Nanobody design against a Saccharothrix anti-sigma factor antagonist

The target was an anti-sigma factor antagonist from Saccharothrix, possibly a single domain of the full protein. Its site was a largely helical surface where aliphatic side chains lay beside a few polar ones.

Target sequence: MLDTSSKNDIVTVEATSYRGVPVLAVCGELDSTTIQPLRTGLSDQLDQRPPGLVLDLSGVTFMGSTGLQALADAIVRSRQSGTVLAVAAGHRAVLLPLGLTGLDGAVVVRPTVHDAVAAVLPR

Starting nanobody: EVQLVESGGGVVQPGGSLRLSCVASRIDYPLIVVAWYRQTPGNQRDWLATIYLFGRTNYADSVKGRFTVSRDNAKNTVYLQMNSLRPEDTALYYCRDIIDNYWGQGTLVTVSS

A model of the two together, with the target as the first chain:
């Protein structure tokens, strides 16, 4: 357990709120050794079936296949629960792999948390 | 560990149809990008079709209009529907997870009278 905890300190995942919308903020490198806090945070939020959820990836410096897979799972689950999911990202480390995998066409992507929150709020 | 398994191959007459399946096991996330390939002896694997998580597809010109790729995300399964089969479609057919570069073992399709 101690070794698992010290690896999880390399990636931080914080649940916050902005304008009543839950925001899950991620910082660090997402790979197979660091992914569990994100999977847990996404599961915790999606299980509550919020009307909207923002995944803030602006602090992500590397997004490997496990990060893409966690996002893909979150997209599927959000559609099943009726949650409007948006991603906040404006940099190549996230935008490039999202584009190459087509995930940027499957989920709302905005450059900032402010824009992503606006996209999930009711009109 | 991920394991991809193709099935549905067999012997069929020209003009016939087959549906191939590609099942992913031992993973708890959906396959994001899956492609079908085929291979004849002495040749490289030829790309046939790609399907993305939410249904976007691309096809090689050689199979467009005859082959259709689809998926069932609840079963984490991808299909290749092959119609109007021709003798030149005889090959070993593979599915491939593009993201992690996993290949299946292949399923043999033989089109002959």
């Amino acid at each position: 357990m101690l070794d698992t905890s010290s690896k999880n300190d390399i990636v931080t995942v914080e649940a916050t709120s902005y304008r009543g919308v839950p925001v899950l903020a991620v910082c660090g490198e997402l790979d197979s050794t660091t992914i569990q806090p994100l999977r847990t945070g996404l599961s915790d939020q999606l299980d509550q079936r919020p009307p909207g959820l923002v995944l803030d990836l602006s602090g992500v410096t590397f997004m490997g296949s496990t990060g893409l897979q966690a996002l893909a799972d979150a997209i599927v689950r959000s559609r099943q629960s009726g949650t409007v999911l948006a991603v906040a990202a404006g940099h190549r480390a996230v935008l490039l792999p999202l584009g190459l995998t087509g995930l940027d066409g499957a989920v709302v992507v905005r450059p900032t948390v402010h824009d992503a929150v606006a996209a999930v709020l009711p009109r | 560990e991920v394991q991809l398994v193709e099935s549905g191959g067999g012997v069929v007459q020209p003009g016939g149809s087959l549906r191939l399946s590609c099942v992913a096991s031992r993973i708890d996330y959906p396959l994001i990008v899956v492609a079908w390939y085929r291979q004849t002896p002495g040749n490289q694997r030829d790309w046939l079709a790609t399907i993305y998580l939410f249904g976007r597809t691309n096809y090689a010109d050689s199979v467009k209009g005859r082959f259709t790729v689809s998926r069932d995300n609840a079963k984490n399964t991808v299909y290749l529907q092959m119609n109007s089969l021709r003798p030149e479609d005889t090959a070993l057919y593979y599915c491939r997870d593009i993201i992690d570069n996993y290949w299946g073992q292949g399923t043999l399709v033989t089109v002959s009278s």

All structures and outcomes here were computed, so every statement about binding is a prediction and not a measurement. Both chains are numbered sequentially, without an antibody numbering scheme, and every edit was to the nanobody.

The site comprised target Ser65, Leu68, Gln69, Ala72, Asp73, Ile75 and Val76, together with Leu100 to Leu103, Gly105 and Ala106. The starting nanobody met it with Tyr29, Pro30, Ile32 and Val33 of CDR1, Tyr52, Leu53 and Phe54 of CDR2, and Ile99 and Asp100 of CDR3. Each variant was compared with the parent sequence, meaning the best design up to that point.

The first variant had alanine in place of Val33, valine in place of Phe54 and leucine in place of Ile99, and it ranked far lower. In the parent, Val33 rested against target Thr101, Phe54 covered target Ile75, Val76, Arg79 and Ala106, and Ile99 touched target Ser65 and Thr101. The variant could not be placed reliably on the target. Two edits removed nonpolar bulk, but this comparison could not single out a cause.

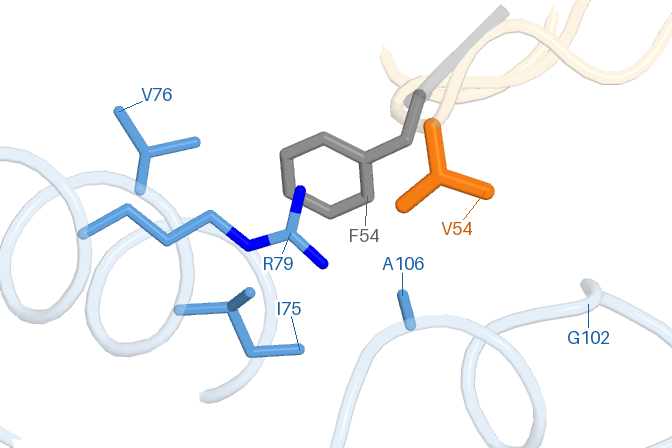
Valine in place of Phe54, overlaid on the parent pose near target Ile75, Val76, Arg79 and Ala106, with the old side chain gray, the new one orange and target residues blue. Throughout, dashed lines are the polar contacts of just the one model drawn; a bond that most other predictions lack is treated as absent in the text.

Tryptophan in place of Ile32, with tyrosine in place of Arg56 in CDR2, was predicted to be very harmful. Ile32 had sat among target Leu68, Gln69, Ala72 and Leu103, while Arg56 had no stable contact. No dependable complex emerged. An indole ring may have been too large for that space, although the edits were not separated.

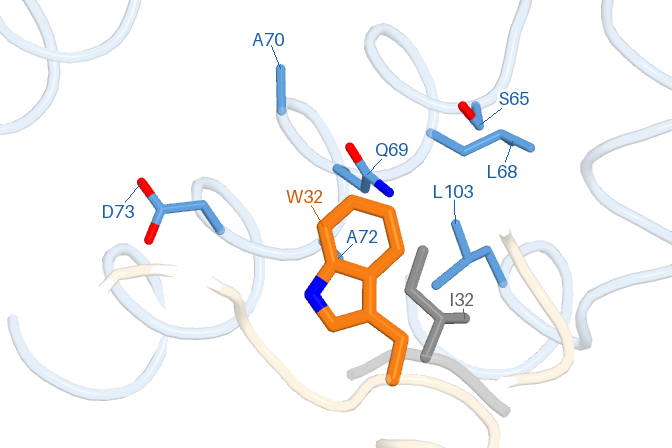
Tryptophan in place of Ile32, overlaid on the parent pose near target Leu68, Gln69, Ala72 and Leu103.

With glycine in place of Asp100 as its only edit, the next variant ranked much lower. The aspartate had hydrogen-bonded to target Ser65 and Gln69, and without it the binding mode was uncertain. Glycine has no side chain to accept those bonds and also loosens the backbone, so CDR3 probably lost a polar anchor.

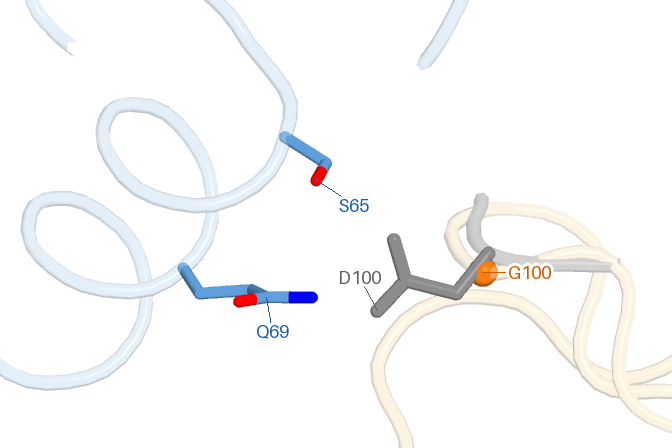
Glycine in place of Asp100, overlaid on the parent pose beside target Ser65 and Gln69.

Threonine in place of Ile32 and alanine in place of Val33 together ranked far below the parent. The original pair had supplied a continuous nonpolar surface to target Leu68, Ala72, Thr101 and Leu103. Shrinking both and adding a hydroxyl plausibly left that patch poorly filled, though the model gave no clear arrangement to inspect.

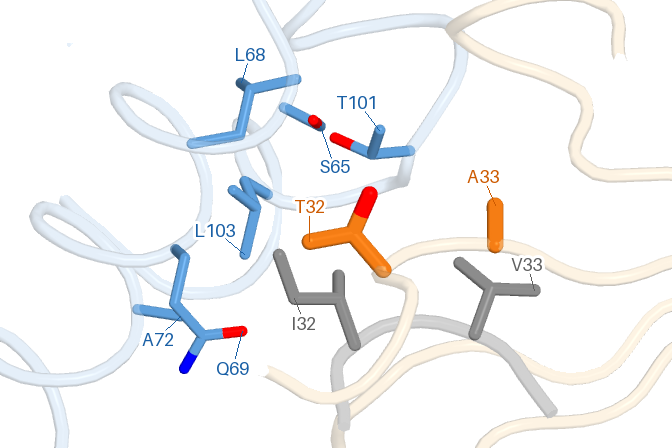
Threonine in place of Ile32 and alanine in place of Val33, with target Leu68, Ala72, Thr101 and Leu103.

Glutamine in place of both Tyr52 and Phe54 was predicted to do substantial harm. Tyr52 had leaned on target Thr101, and Phe54 on the patch around target Ile75 and Val76. Flexible polar amides are generally poor cover for such surfaces, which may explain why the variant had no well-defined position.

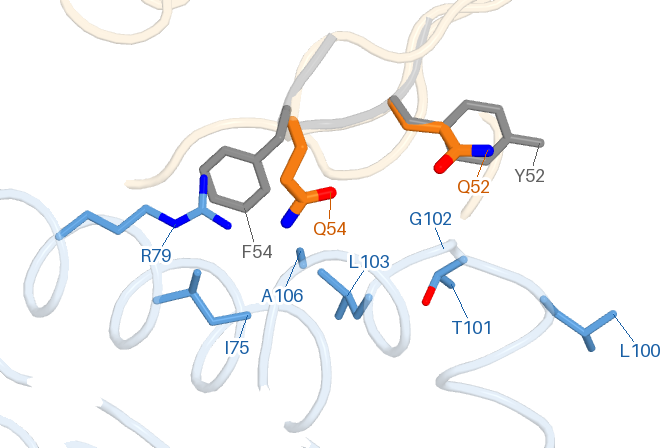
Glutamine in place of Tyr52 and Phe54, overlaid on the parent pose near target Ile75, Arg79, Thr101 and Ala106.

Tryptophan in place of Tyr52, on its own, also ranked far lower. The tyrosine's contact with target Thr101 gave way to an unresolved interface. Aromatic character alone was therefore not enough, and the larger double ring may not have fitted there.

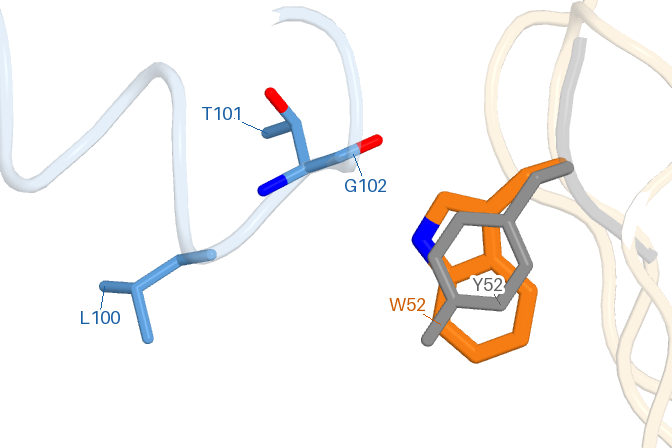
Tryptophan in place of Tyr52, overlaid on the parent pose beside target Leu100, Thr101 and Gly102.

Another variant paired alanine in place of Val33 with valine in place of Phe54, and its rank fell sharply. Both edits trimmed side chains that had touched the target, at Thr101 and around Ile75 respectively, and the complex was again unreliable. Since Ile99 was intact, the first variant's leucine was not needed for a drop of this kind.

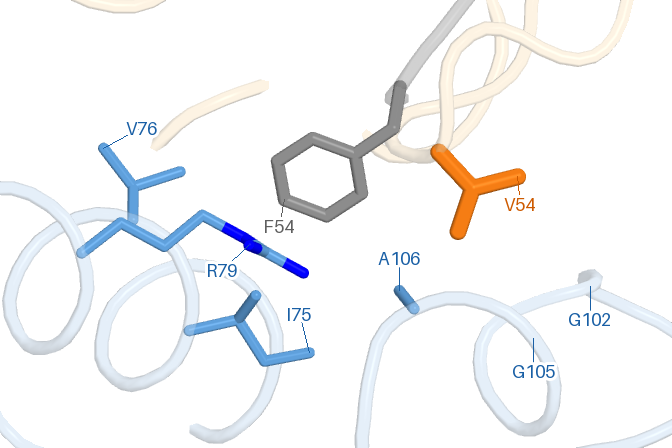
Valine in place of Phe54, with target Ile75, Val76, Arg79 and Ala106.

Asparagine in place of Pro30, leucine in place of Tyr52 and lysine in place of Asp100 ranked lower as a set. Pro30 had lain against target Ala72, Asp73 and Val76. The edits removed its rigid ring, the aromatic contact with target Thr101 and the carboxylate that bonded to target Ser65 and Gln69. Any of these could have mattered, and the new contacts could not be established.

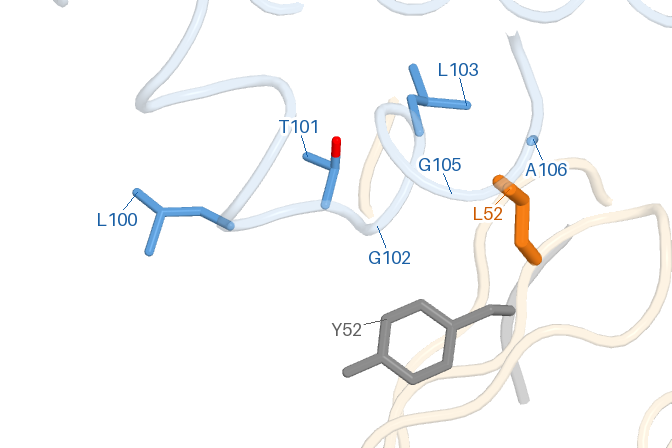
Leucine in place of Tyr52, with target Leu100, Thr101 and Gly102.

Valine in place of Phe54, aspartate in place of Asn58 and leucine in place of Ile99 ranked far higher, and this variant became the parent sequence. Val54 kept target Arg79 and Ala106 but gave up Ile75 and Val76. The nanobody's Leu53 now reached target Ile75, and its framework Asn73 met target Val76, suggesting that the smaller residue let the surfaces settle differently. Leu99 kept target Ser65 and exchanged target Thr101 for Gln69. Position 58, in CDR2, made no lasting contact before or after, so contacts did not explain any role it had.

No single edit could take the credit. However, both earlier variants with Val54 had also carried Ala33, which made the loss of Val33 the likelier source of their trouble, unless Asp58 was compensating here.

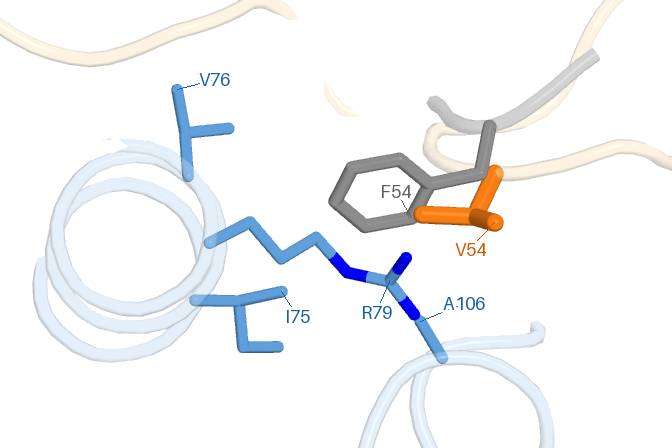
Valine in place of Phe54, with target Ile75, Val76, Arg79 and Ala106.

Tryptophan in place of Asp28 in CDR1, together with phenylalanine in place of Leu53, was predicted to be helpful, and both were carried forward. Asp28 had formed a salt bridge with target Arg39, whereas Trp28 only grazed target Asp73. Phe53 kept the leucine's contacts with target Ala72, Ile75 and Leu103, added target Gly102 and Ala106, and made a main-chain hydrogen bond to the backbone of target Thr101.

Nearby, Ile32 gained target Thr101, Pro30 shifted from target Asp73 and Val76 toward Gln69, and Val54 traded target Arg79 for Gly105. Fuller coverage of the nonpolar patch by the phenyl ring was a plausible explanation, although the two edits were made together.

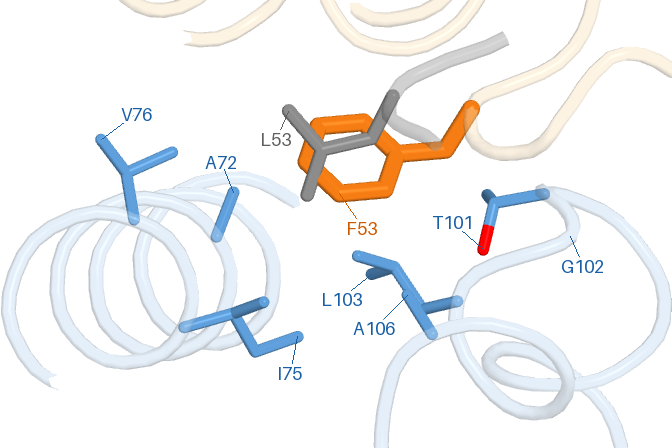
Phenylalanine in place of Leu53, with target Ala72, Ile75, Thr101, Gly102, Leu103 and Ala106.

Phenylalanine in place of Tyr52 ranked higher and was adopted into the parent sequence. The ring stayed against target Thr101 and now also touched target Leu100. In CDR1, Trp28 gained a hydrogen bond to target Asp73 and Pro30 regained contact with that residue, while Tyr29 lost its hydrogen bond to target Gln69. Removing the hydroxyl probably suited the nonpolar surroundings while preserving a ring size that tryptophan had exceeded.

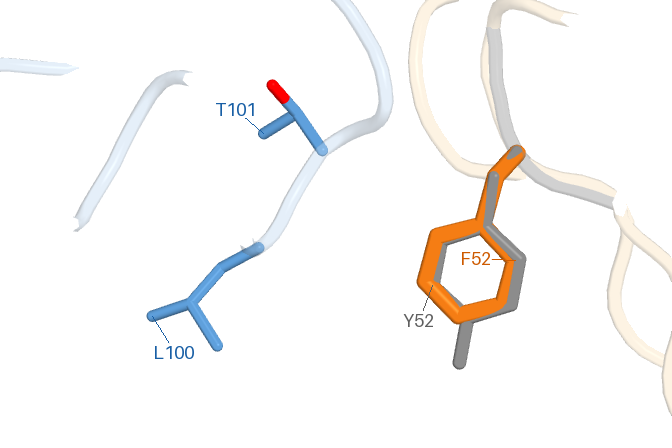
Phenylalanine in place of Tyr52, beside target Leu100 and Thr101.

Asparagine in place of Val33, combined with leucine in place of Phe53, was predicted to be strongly harmful. One edit put a polar amide where valine had met target Thr101, and the other removed the ring lying against target Ala72, Ile75, Leu103 and Ala106. The variant found no convincing fit, and either change could have been responsible.

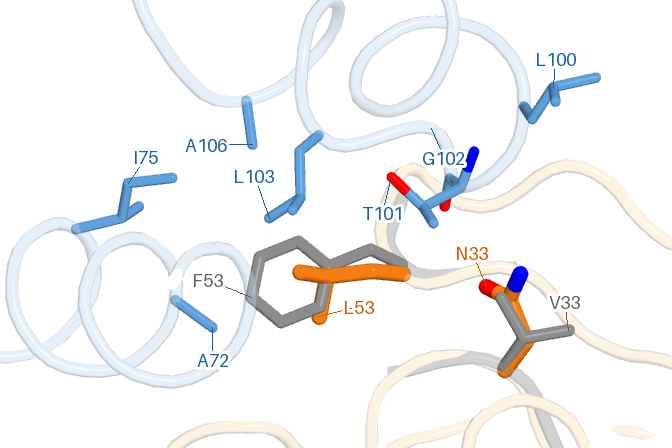
Leucine in place of Phe53 and asparagine in place of Val33, overlaid on the parent pose near target Ala72, Ile75, Thr101 and Leu103.

Glutamine in place of Ile32 ranked far lower. The isoleucine was by now nestled among target Leu68, Gln69, Ala72, Thr101 and Leu103. The variant's placement was uncertain, but burying an amide in this mostly nonpolar space would be expected to be costly.

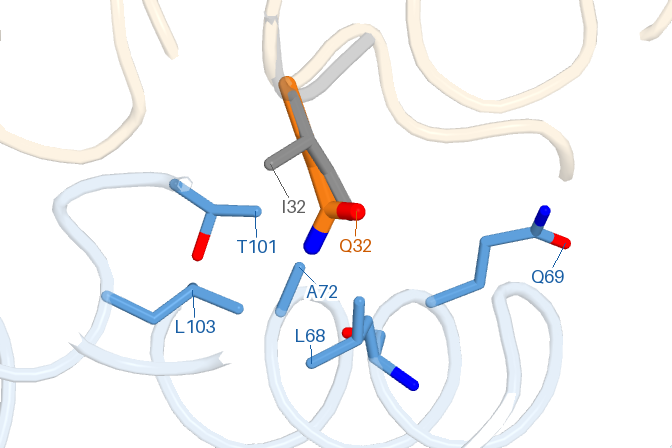
Glutamine in place of Ile32, overlaid on the parent pose among target Leu68, Gln69, Ala72, Thr101 and Leu103.

Threonine in place of Ile32, this time alone, produced a large drop in rank. Threonine shares isoleucine's branching near the backbone but is shorter and polar, so it probably could not fill the space by target Leu68 and Leu103. No trustworthy interface was obtained.

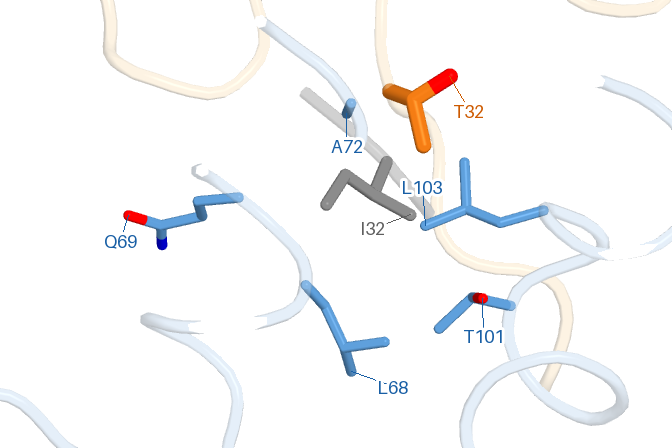
Threonine in place of Ile32, among target Leu68, Gln69, Ala72, Thr101 and Leu103.

A variant with aspartate in place of Trp28, threonine in place of Ile32 and tyrosine in place of Phe52 ranked far beneath the parent. It removed the indole that bonded to target Asp73, restored the hydroxyl near target Leu100, and had no settled orientation. Thr32 had caused a large drop unaided, so the result said little about the two reversions.

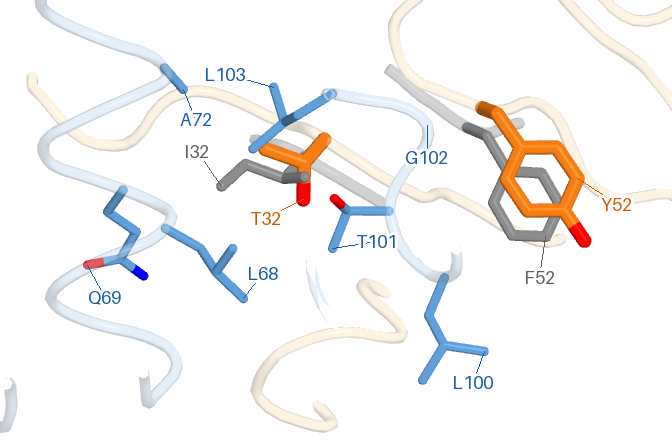
Threonine in place of Ile32 and tyrosine in place of Phe52, with target Leu68, Ala72, Leu100, Thr101 and Leu103.

Leucine in place of Phe53, as a single edit, was predicted to be very harmful. Neither the contacts with target Ala72, Ile75, Leu103 and Ala106 nor the backbone bond to target Thr101 could be confirmed. Leucine had served in earlier parents, so the need for the ring appeared to depend on the accompanying Trp28, Phe52 or both.

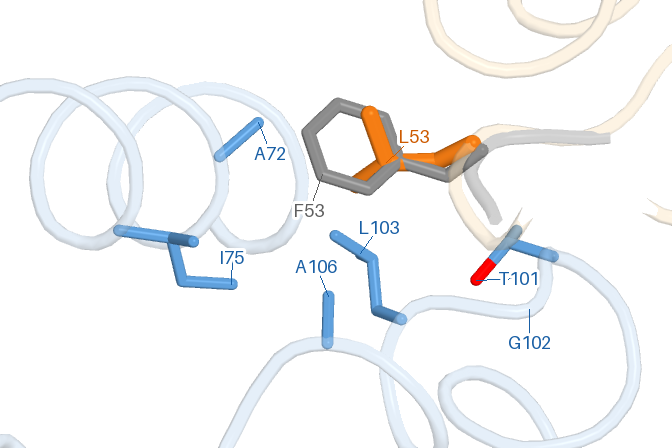
Leucine in place of Phe53, overlaid on the parent pose near target Ala72, Ile75, Leu103 and Ala106.

Methionine in place of Ile32 ranked much lower, with no reliable model of the complex. Methionine is hydrophobic and similar in volume, but unbranched and more flexible. Along with the other edits here, this suggested that the space between target Leu68, Ala72 and Leu103 called for isoleucine's shape as well as its nonpolar character.

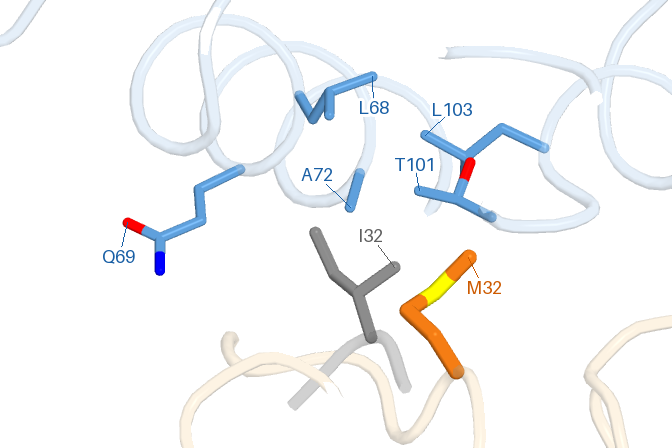
Methionine in place of Ile32, among target Leu68, Gln69, Ala72, Thr101 and Leu103.

The best design overall carried Trp28, Phe52, Phe53, Val54, Asp58 and Leu99. It ranked far higher than the starting nanobody, and its interface was predicted with confidence.

Final nanobody: EVQLVESGGGVVQPGGSLRLSCVASRIWYPLIVVAWYRQTPGNQRDWLATIFFVGRTDYADSVKGRFTVSRDNAKNTVYLQMNSLRPEDTALYYCRDILDNYWGQGTLVTVSS

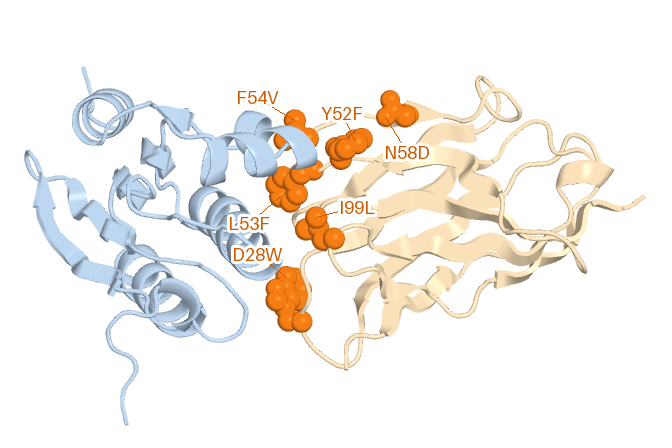
The whole final complex, with the target pale blue, the nanobody pale orange and the side chains that differ from the start as orange spheres.

The predictions favored a close-fitting nonpolar center on the binder. This meant isoleucine at 32 against target Leu68, Ala72 and Leu103, phenylalanine at 52 against target Leu100 and Thr101, and phenylalanine at 53 against target Ala72, Ile75, Leu103 and Ala106. Val33 beside target Thr101 also seemed worth keeping, though it was never edited alone.

At the polar edge, they favored Asp100 as a hydrogen-bond partner for target Ser65 and Gln69, with Tyr29 and Pro30 also lying against target Gln69. Trp28 by target Asp73, Val54 by target Gly105 and Ala106, and Leu99 by target Ser65 and Leu68 were supported only in combination, as was the noncontacting Asp58. The predictions argued against polar or differently shaped side chains at 32, tryptophan at 52, glycine at 100, and a return to leucine at 53 once Trp28 and Phe52 were present.